# Reading a nanobody interface on a nuclear transport factor 2 family protein

The surface this nanobody covers is built largely from strands, with helices and loops alongside. It offers aromatic and aliphatic side chains to pack against, as well as charged and polar groups to pair with. It belongs to our target, a bacterial protein of the nuclear transport factor 2 family.

Target sequence: MAWYKSTPATTKGRGPMKLKHLLALAVLTTCAWAQNTASARAEDEAAIRKAALDYVEGWYEGNGDRMQAAVHPSLAKRIARTDAATGKTQLQELSAEQLVKYTRDGGGKKTPPAEQVKDVKILDIFQNAATVRAEMAGWVDYMHLAKVDGQWRIVNVLWATKPKK

Starting nanobody sequence: EVQLQASGGGLVQAGGSLRLSCAASGSTSNIEARAWYRQSPGKERELVAKSEGGTTTYADSVKGRFTISNDAAKNTVDLQMNSLKPEDTAVYYCNARVKEDNYPYPLFRNVWGQGTQVTVSS

This is the structural model for those sequences.
């Protein structure tokens, strides 16, 4: 039934490359690919971390320009709050413009340097999207970043306050 | 720590008027907005009138009949209720949207006064 006769009657089959040359080429190409992939990942991680830290440090410093550079103009920052008297839960939302304004107004400067928390953890990076957890003194920010025009910027924040001591 | 005290409720005949008053005390510089809500049995609290930054907002059902006013010297917000209808019968709550003192970031919470009963008889 299946009786294909393959007779490489000549030493010229698939060209002059021997098995050891094919293996050497495969090793070299996989090493180059791995190096390029590691470098691209490292660049993304550094840029994502920089954007998150510009947000965090910009807040504590009262540096509105630094905050503005970290966030996309269409940023939505949201917290879910339950009113104890009514039992109703509502989302409170801030825009990029409001966040930059509150930063310039010095809201973050009220936190003494010894109490500041700036713990930035990249949770995942997939193509042009990333998720970051940034712990602050009194709350946690869950950030979504997007690579927009070659720059990583924060496009969403969902946050929650820490329990009061 | 903002505290609100409401007063001025009672029983009135349809077509009558009442004036509710809400005094604020404590960290009143943190108040962003003042409002009146009401709650009828079996229903959720609903906004009646709000004052924020000199702008007033009214529920459609009370426009032209109710007036919210701010007295900065007394730290009070009043609700003048004219042409009252039986449908206006509810517990009325004053409310303040307050920036939280203990967070140096834009976080807001609601502070509520005690309810005051308004009953409009037919």
């Amino acid at each position: 039934m299946a009786w294909y006769k393959s007779t490489p009657a000549t030493t010229k089959g698939r060209g002059p490359m021997k098995l050891k040359h094919l293996l050497a080429l495969a090793v070299l190409t996989t090493c180059a690919w791995a190096q390029n992939t590691a470098s691209a990942r490292a660049e993304d991680e550094a840029a994502i971390r920089k954007a998150a830290l510009d947000y965090v440090e910009g807040w504590y410093e009262g540096n509105g320009d630094r905050m503005q550079a970290a966030v996309h103009p269409s940023l939505a920052k949201r917290i879910a709050r339950t009113d104890a008297a009514t039992g109703k839960t509502q989302l409170q939302e801030l825009s990029a413009e409001q966040l930059v304004k509150y930063t310039r107004d010095g809201g973050g400067k009220k936190t003494p340097p010894a109490e500041q928390v700036k713990d930035v953890k990249i949770l995942d990076i997939f193509q042009n999207a990333a998720t970051v957890r940034a712990e602050m003194a009194g709350w946690v920010d869950y950030m979504h970043l997007a690579k927009v025009d070659g720059q990583w910027r924060i496009v969403n924040v969902l946050w929650a306050t820490k329990p009061k001591k | 720590e903002v505290q609100l005290q409401a007063s001025g409720g009672g029983l009135v005949q349809a077509g009558g008027s009442l004036r509710l008053s809400c005094a604020a005390s404590g960290s009143t510089s943190n108040i962003e907005a003042r409002a009146w809500y009401r709650q009828s049995p079996g229903k959720e609290r609903e906004l009646v009138a709000k004052s924020e930054g000199g702008t007033t907002t009214y529920a459609d059902s009370v426009k032209g009949r109710f007036t919210i006013s701010n007295d900065a010297a007394k730290n009070t917000v009043d609700l003048q209720m004219n042409s009252l209808k039986p449908e206006d019968t509810a517990v009325y709550y004053c409310n303040a949207r307050v920036k939280e003192d203990n967070y140096p970031y834009p976080l807001f919470r609601n502070v509520w006064g005690q309810g005051t009963q308004v009953t409009v008889s037919s």

Every structure and binding outcome here is computed rather than measured. Numbering runs sequentially along each chain, without an antibody scheme.

At the start, the binder's CDR3 loop makes most of the contacts. Its Glu100 forms a salt bridge with target Arg81, its residues 103 to 107 lie against the surface, and its Phe108 backbone hydrogen-bonds to target Arg81 and Gln92. Each design makes replacements in the binder, building on the best design so far, the incumbent, and is judged against it.

## Design 1

Do Tyr103Met and Arg109Lys leave binding increased, decreased or unchanged?

Prediction: Increased. Both replacements are carried forward.

Binder Tyr103 rests against target Thr161, whereas methionine only grazes it. At binder position 109, arginine and lysine alike just brush target Arg81. These contacts do not explain the gain, and we cannot assign it to either replacement.

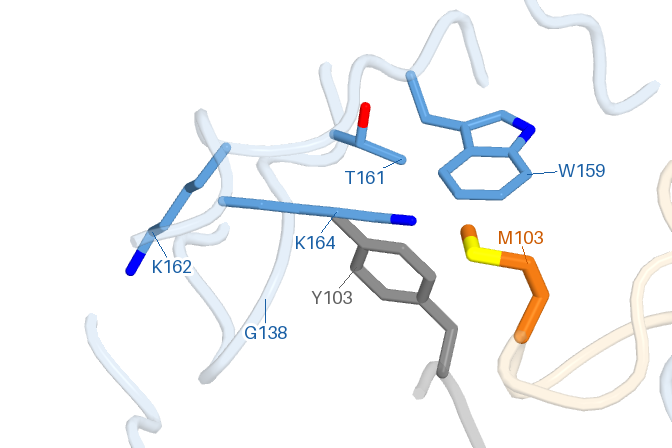
Tyr103Met is shown near target Trp159, Thr161 and Lys164, with the old side chain gray, the new one orange and target residues blue. Each close-up shows one of several predicted models, with close polar atoms joined by dashes; the text goes by what most predictions agree on, which may be fewer bonds.

## Design 2

Is binding worse or better with Arg34Met, Met103Tyr and Lys109Pro?

Prediction: Far worse. The incumbent stays.

No reliable bound arrangement emerges. Binder Arg34, in CDR1, has no stable target contact to lose, and position 103 simply returns to tyrosine. Proline at 109 might distort the backbone beside binder Phe108, which hydrogen-bonds to target Gln92, but the three effects cannot be separated.

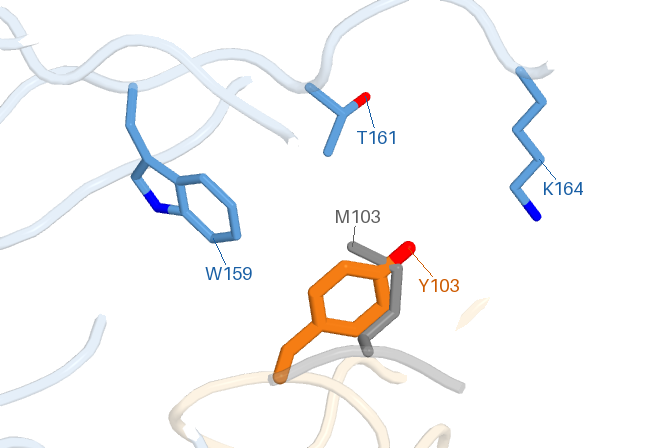
Met103Tyr is overlaid on the earlier design's pose, near target Trp159, Thr161 and Lys164.

## Design 3

How would you rate Leu107Tyr with Phe108Glu: helps, hurts or neutral?

Prediction: Hurts. Neither is kept.

Binder Tyr107 retains leucine's contact with target Trp159 and also reaches Gln92. Binder Glu108, however, loses the backbone hydrogen bond to that glutamine, and binder Asn110 loses its bond to target Asp83. Binder Met103 and Pro104 gain contact with target Trp159, but the loosened hydrogen bonding may outweigh the added packing.

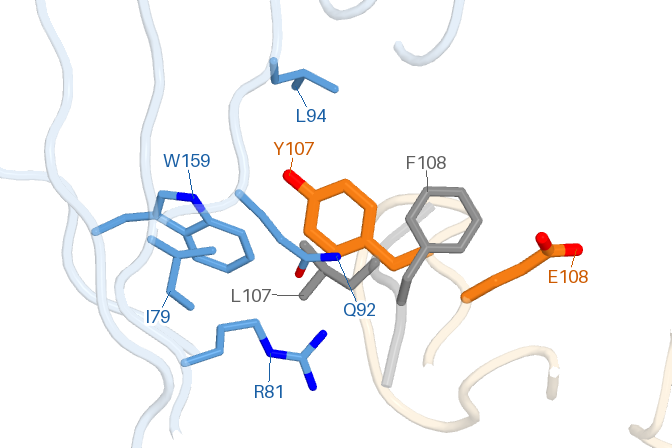
Leu107Tyr and Phe108Glu appear with target Ile79, Arg81, Gln92, Leu94 and Trp159.

## Design 4

Would you expect Pro104Ala with Phe108Leu to improve, impair or maintain binding?

Prediction: Likely maintains. With no clear gain, the incumbent stays.

Alanine at binder position 104 touches target Trp59 and Trp139, just as proline does. Binder Leu108 preserves the hydrogen bond to target Gln92. Because that bond comes from the backbone, it plausibly needs a suitable loop shape more than an aromatic ring.

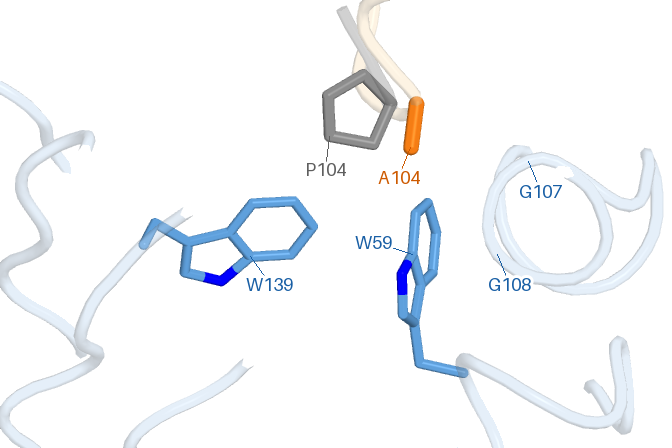
Pro104Ala is shown with target Trp59, Gly107, Gly108 and Trp139.

## Design 5

With Tyr105Glu and Leu107Tyr, is binding increased, decreased or unchanged?

Prediction: Greatly decreased. We keep the incumbent.

Consider where binder Tyr105 sits. It nestles among target Trp59, Lys77, Leu94, Leu99, Tyr102, Trp139 and Trp159, and hydrogen-bonds to the lysine. Glutamate could in principle pair with that lysine, but would put a charge in largely nonpolar surroundings and vacate the ring's space. This remains an inference, since position 107 also changes and the variant cannot be placed with confidence.

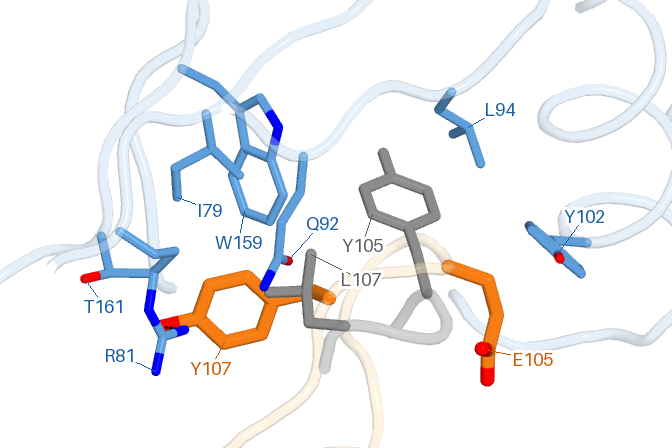
Tyr105Glu and Leu107Tyr are drawn with target residues including Gln92, Leu94, Tyr102 and Trp159.

## Design 6

Does Glu100Asn make binding worse or better?

Prediction: Worse. The incumbent keeps its glutamate.

Binder Glu100 forms a salt bridge with target Arg81, while asparagine finds no lasting partner on the target. As this replacement comes alone, we can reasonably infer that the negative charge matters and that a polar amide is a poor substitute.

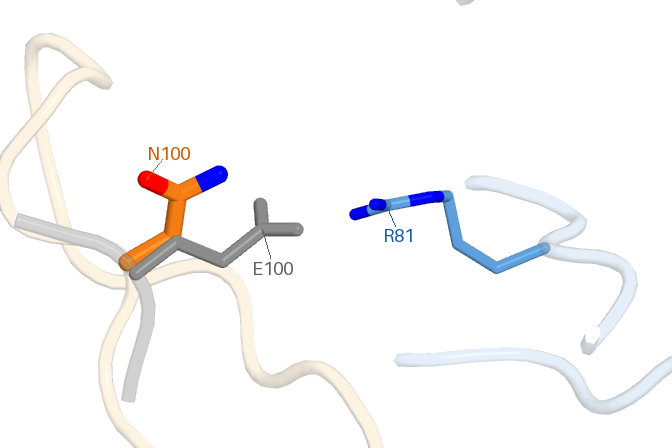
Glu100Asn is shown beside target Arg81.

## Design 7

Does the pair Tyr105Arg and Phe108Tyr help, hurt or make no difference?

Prediction: Hurts badly. Both are dropped.

The model yields no trustworthy complex, so we reason from the incumbent. Arginine can donate hydrogen bonds, but at binder position 105 it would bring a positive charge into the aromatic pocket beside target Lys77. That seems unfavorable, although the new hydroxyl at binder position 108 may also contribute.

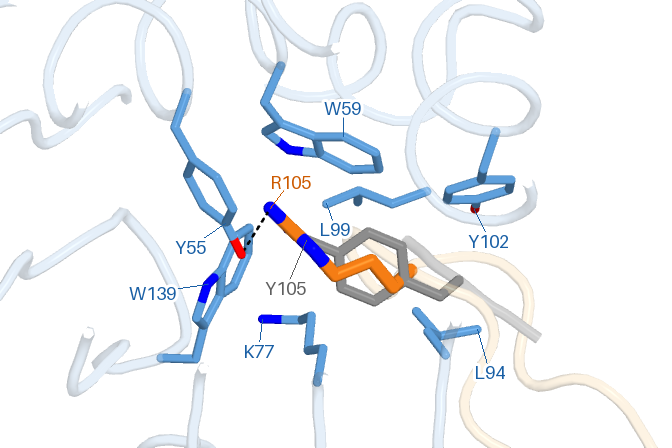
Tyr105Arg appears among target Tyr55, Trp59, Lys77, Leu94, Leu99, Tyr102 and Trp139.

## Design 8

What is your estimate for Glu100Asp: does it improve, impair or maintain binding?

Prediction: Likely improves. This becomes the incumbent.

Aspartate keeps the salt bridge to target Arg81 with a side chain one carbon shorter. Binder Met103 now packs against target Arg81 and Trp159, and binder Pro104 also reaches Trp159. In exchange, binder Tyr105 and Trp112 stop packing against target Trp139 and Asp83, respectively. The shorter link may seat the loop more snugly.

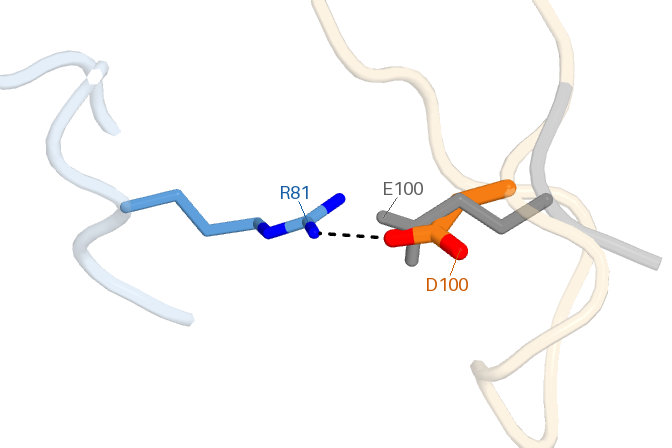
Glu100Asp is shown beside target Arg81.

## Design 9

How would you classify binding after Met103Asn and Pro104Tyr: increased, decreased or unchanged?

Prediction: Sharply decreased. The incumbent stands.

Binder Met103 lies against target Arg81, Trp159 and Thr161, and the shorter, polar asparagine holds none of them. Binder Tyr104 keeps target Trp139 but trades Trp159 for Gly138. Binder Tyr105 also loses its hydrogen bond to target Lys77. Despite some new packing farther along the chain, the pair appears to unsettle the center of the interface.

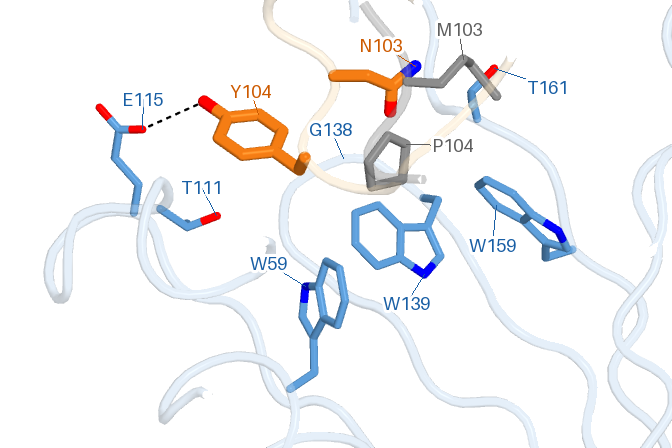
Met103Asn and Pro104Tyr are drawn with target residues including Gly138, Trp139, Trp159 and Thr161.

## Design 10

Is binding better or worse with Pro104Asn, Tyr105Arg and Leu107Lys?

Prediction: Much worse. None is carried forward.

In the incumbent, all three binder residues touch target Trp159. The variant offers this hydrophobic patch an amide and two positive charges, and no dependable pose results. A chemical mismatch is plausible, though we cannot apportion it.

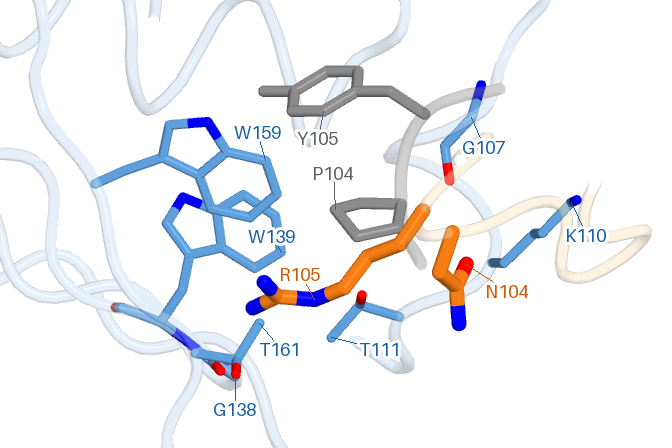
Tyr105Arg and Pro104Asn are overlaid on the earlier design's pose, near target Lys110, Trp139, Trp159 and Thr161.

## Design 11

Are Pro104Phe, Pro106Leu and Leu107Asp together helpful, harmful or neutral?

Prediction: Very harmful. The incumbent remains.

Binder Pro104 contacts target Trp139 and Trp159, while binder Pro106 contacts target Tyr102. Removing both prolines may make the loop floppier, and aspartate would put a charge where binder Leu107 meets target Leu94 and Trp159. With the variant's placement uncertain, both ideas remain conjecture.

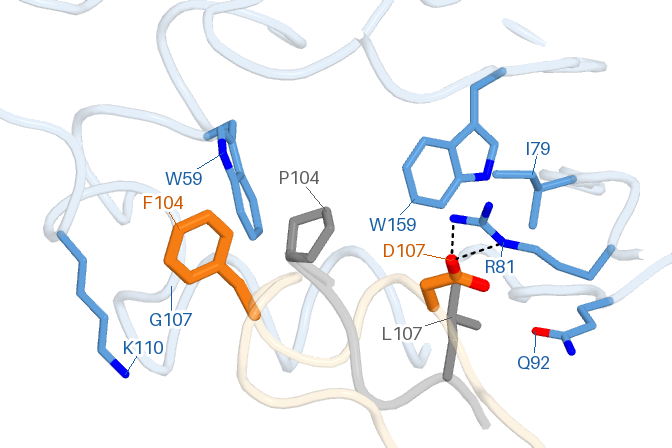
Pro104Phe and Leu107Asp appear with target residues including Trp59, Ile79, Arg81 and Trp159.

## Design 12

Should Tyr105Leu, Pro106Val and Phe108Trp improve, impair or maintain binding?

Prediction: They likely impair it severely. All three are set aside.

Binder Leu105 still touches target Trp59, Lys77 and Trp159 and adds Trp139, but it misses Leu94, Leu99 and Tyr102 and lacks tyrosine's hydrogen bond. Binder Val106 exchanges target Tyr102 for Trp159, while binder Trp108 keeps the backbone bond to target Gln92. Hydrophobic character alone seems insufficient, with shape and reach probably mattering too.

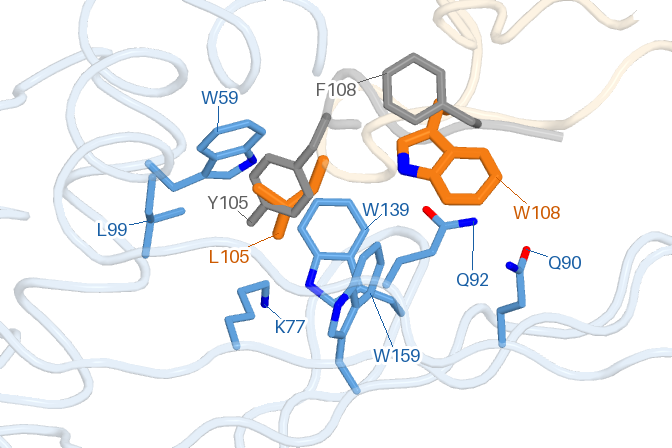
Tyr105Leu and Phe108Trp are shown with target residues including Trp59, Lys77, Gln92 and Trp159.

## Design 13

Do Asn30Ser and Asp101Glu increase binding, decrease it or leave it unchanged?

Prediction: Essentially unchanged. The incumbent is retained.

Binder position 30 lies in CDR1 and position 101 in CDR3. Neither makes a persistent contact with the target before or after, which fits a neutral result for two mild replacements.

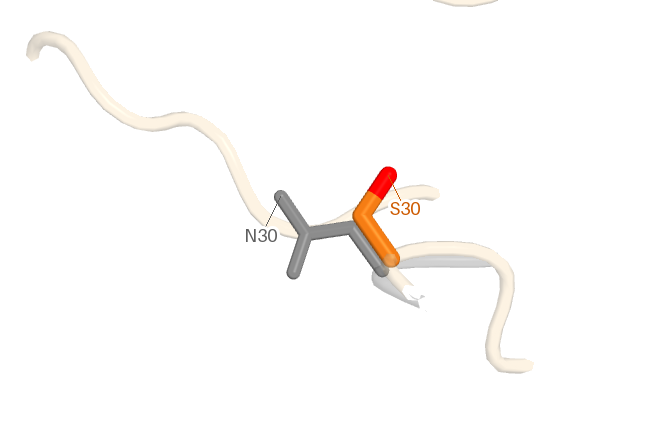
Asn30Ser is shown with no target residue near enough to draw.

## Design 14

With Pro104Leu and Tyr105Phe, does binding get worse or better?

Prediction: Far worse. Neither joins the incumbent.

The binder shifts on the target. Its Phe105, lacking the hydroxyl that can bond to target Lys77, lies instead against target Gly138, Trp139, Trp159 and Thr161. Binder Leu104 moves to target Lys110, and the salt bridge between binder Asp100 and target Arg81 disappears. The hydroxyl, the rigid proline or both may hold the loop in register.

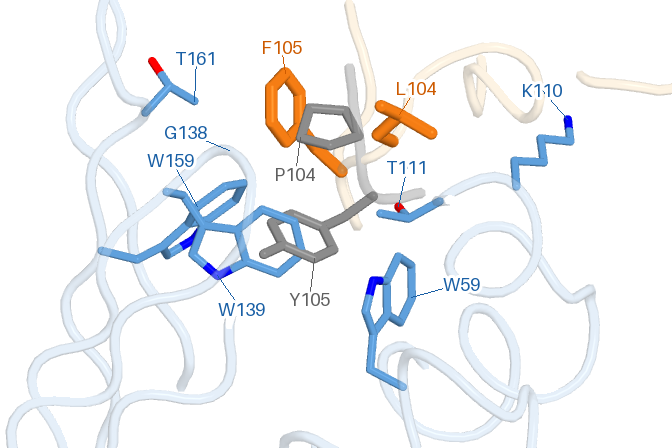
Tyr105Phe and Pro104Leu are shown near target Trp59, Lys110, Trp139 and Trp159, with the old binder overlaid on the new pose.

## Design 15

How would you rate Asn30Ser, Glu32Lys and Val98Ala together: helps, hurts or neutral?

Prediction: Helps. All three enter the new incumbent.

None of these binder positions, two in CDR1 and one in CDR3, steadily touches the target in either design, so the contacts offer no explanation. An indirect effect on loop shape or overall charge is possible, but no single replacement can take the credit.

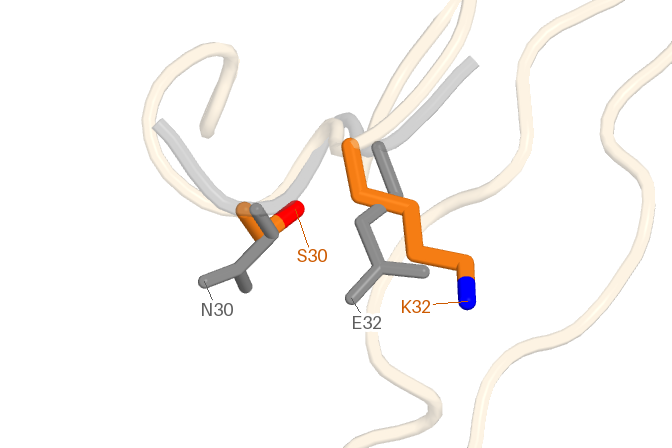
Asn30Ser and Glu32Lys are shown with no target residue near enough to draw.

## What does this target want from a binder?

The best design overall is Design 15, predicted to bind far better than the start and modelled with a confident interface. It carries Asn30Ser, Glu32Lys, Val98Ala, Glu100Asp, Tyr103Met and Arg109Lys.

Final sequence: EVQLQASGGGLVQAGGSLRLSCAASGSTSSIKARAWYRQSPGKERELVAKSEGGTTTYADSVKGRFTISNDAAKNTVDLQMNSLKPEDTAVYYCNARAKDDNMPYPLFKNVWGQGTQVTVSS

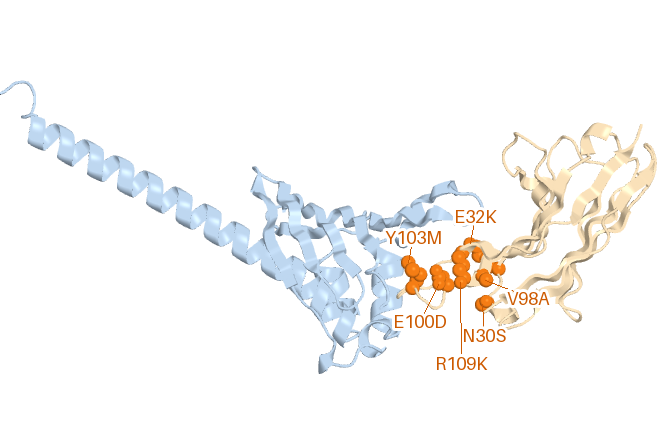
The whole final complex shows the target in pale blue and the binder in pale orange, with side chains that differ from the start as orange spheres.

The predictions favor tyrosine at binder position 105, with its ring in the hydrophobic pocket and a hydrogen bond to target Lys77. Every design replacing it fares far worse, although each also changes something else. Around it, they favor nonpolar binder residues: Met103, Pro104 and Leu107 against target Trp159, and Pro106 against target Tyr102.

The cleanest evidence concerns binder position 100, opposite target Arg81, where aspartate is predicted to beat glutamate, and glutamate to beat asparagine. Binder position 108 bonds through its backbone to target Arg81 and Gln92, and appears to tolerate leucine as well as phenylalanine.

Untested contacts complete the modelled interface. Binder Asn110 and Trp112 hydrogen-bond to target Asp83, binder Asn102 bonds to target Lys164, and the binder's framework Glu44 pairs with target Lys88.

Finally, the predictions argue against neutralizing binder position 100. On the evidence of combined replacements, they also discourage asparagine at 103, bulky residues in place of the prolines at 104 and 106, and charges at 105, 107 or 108.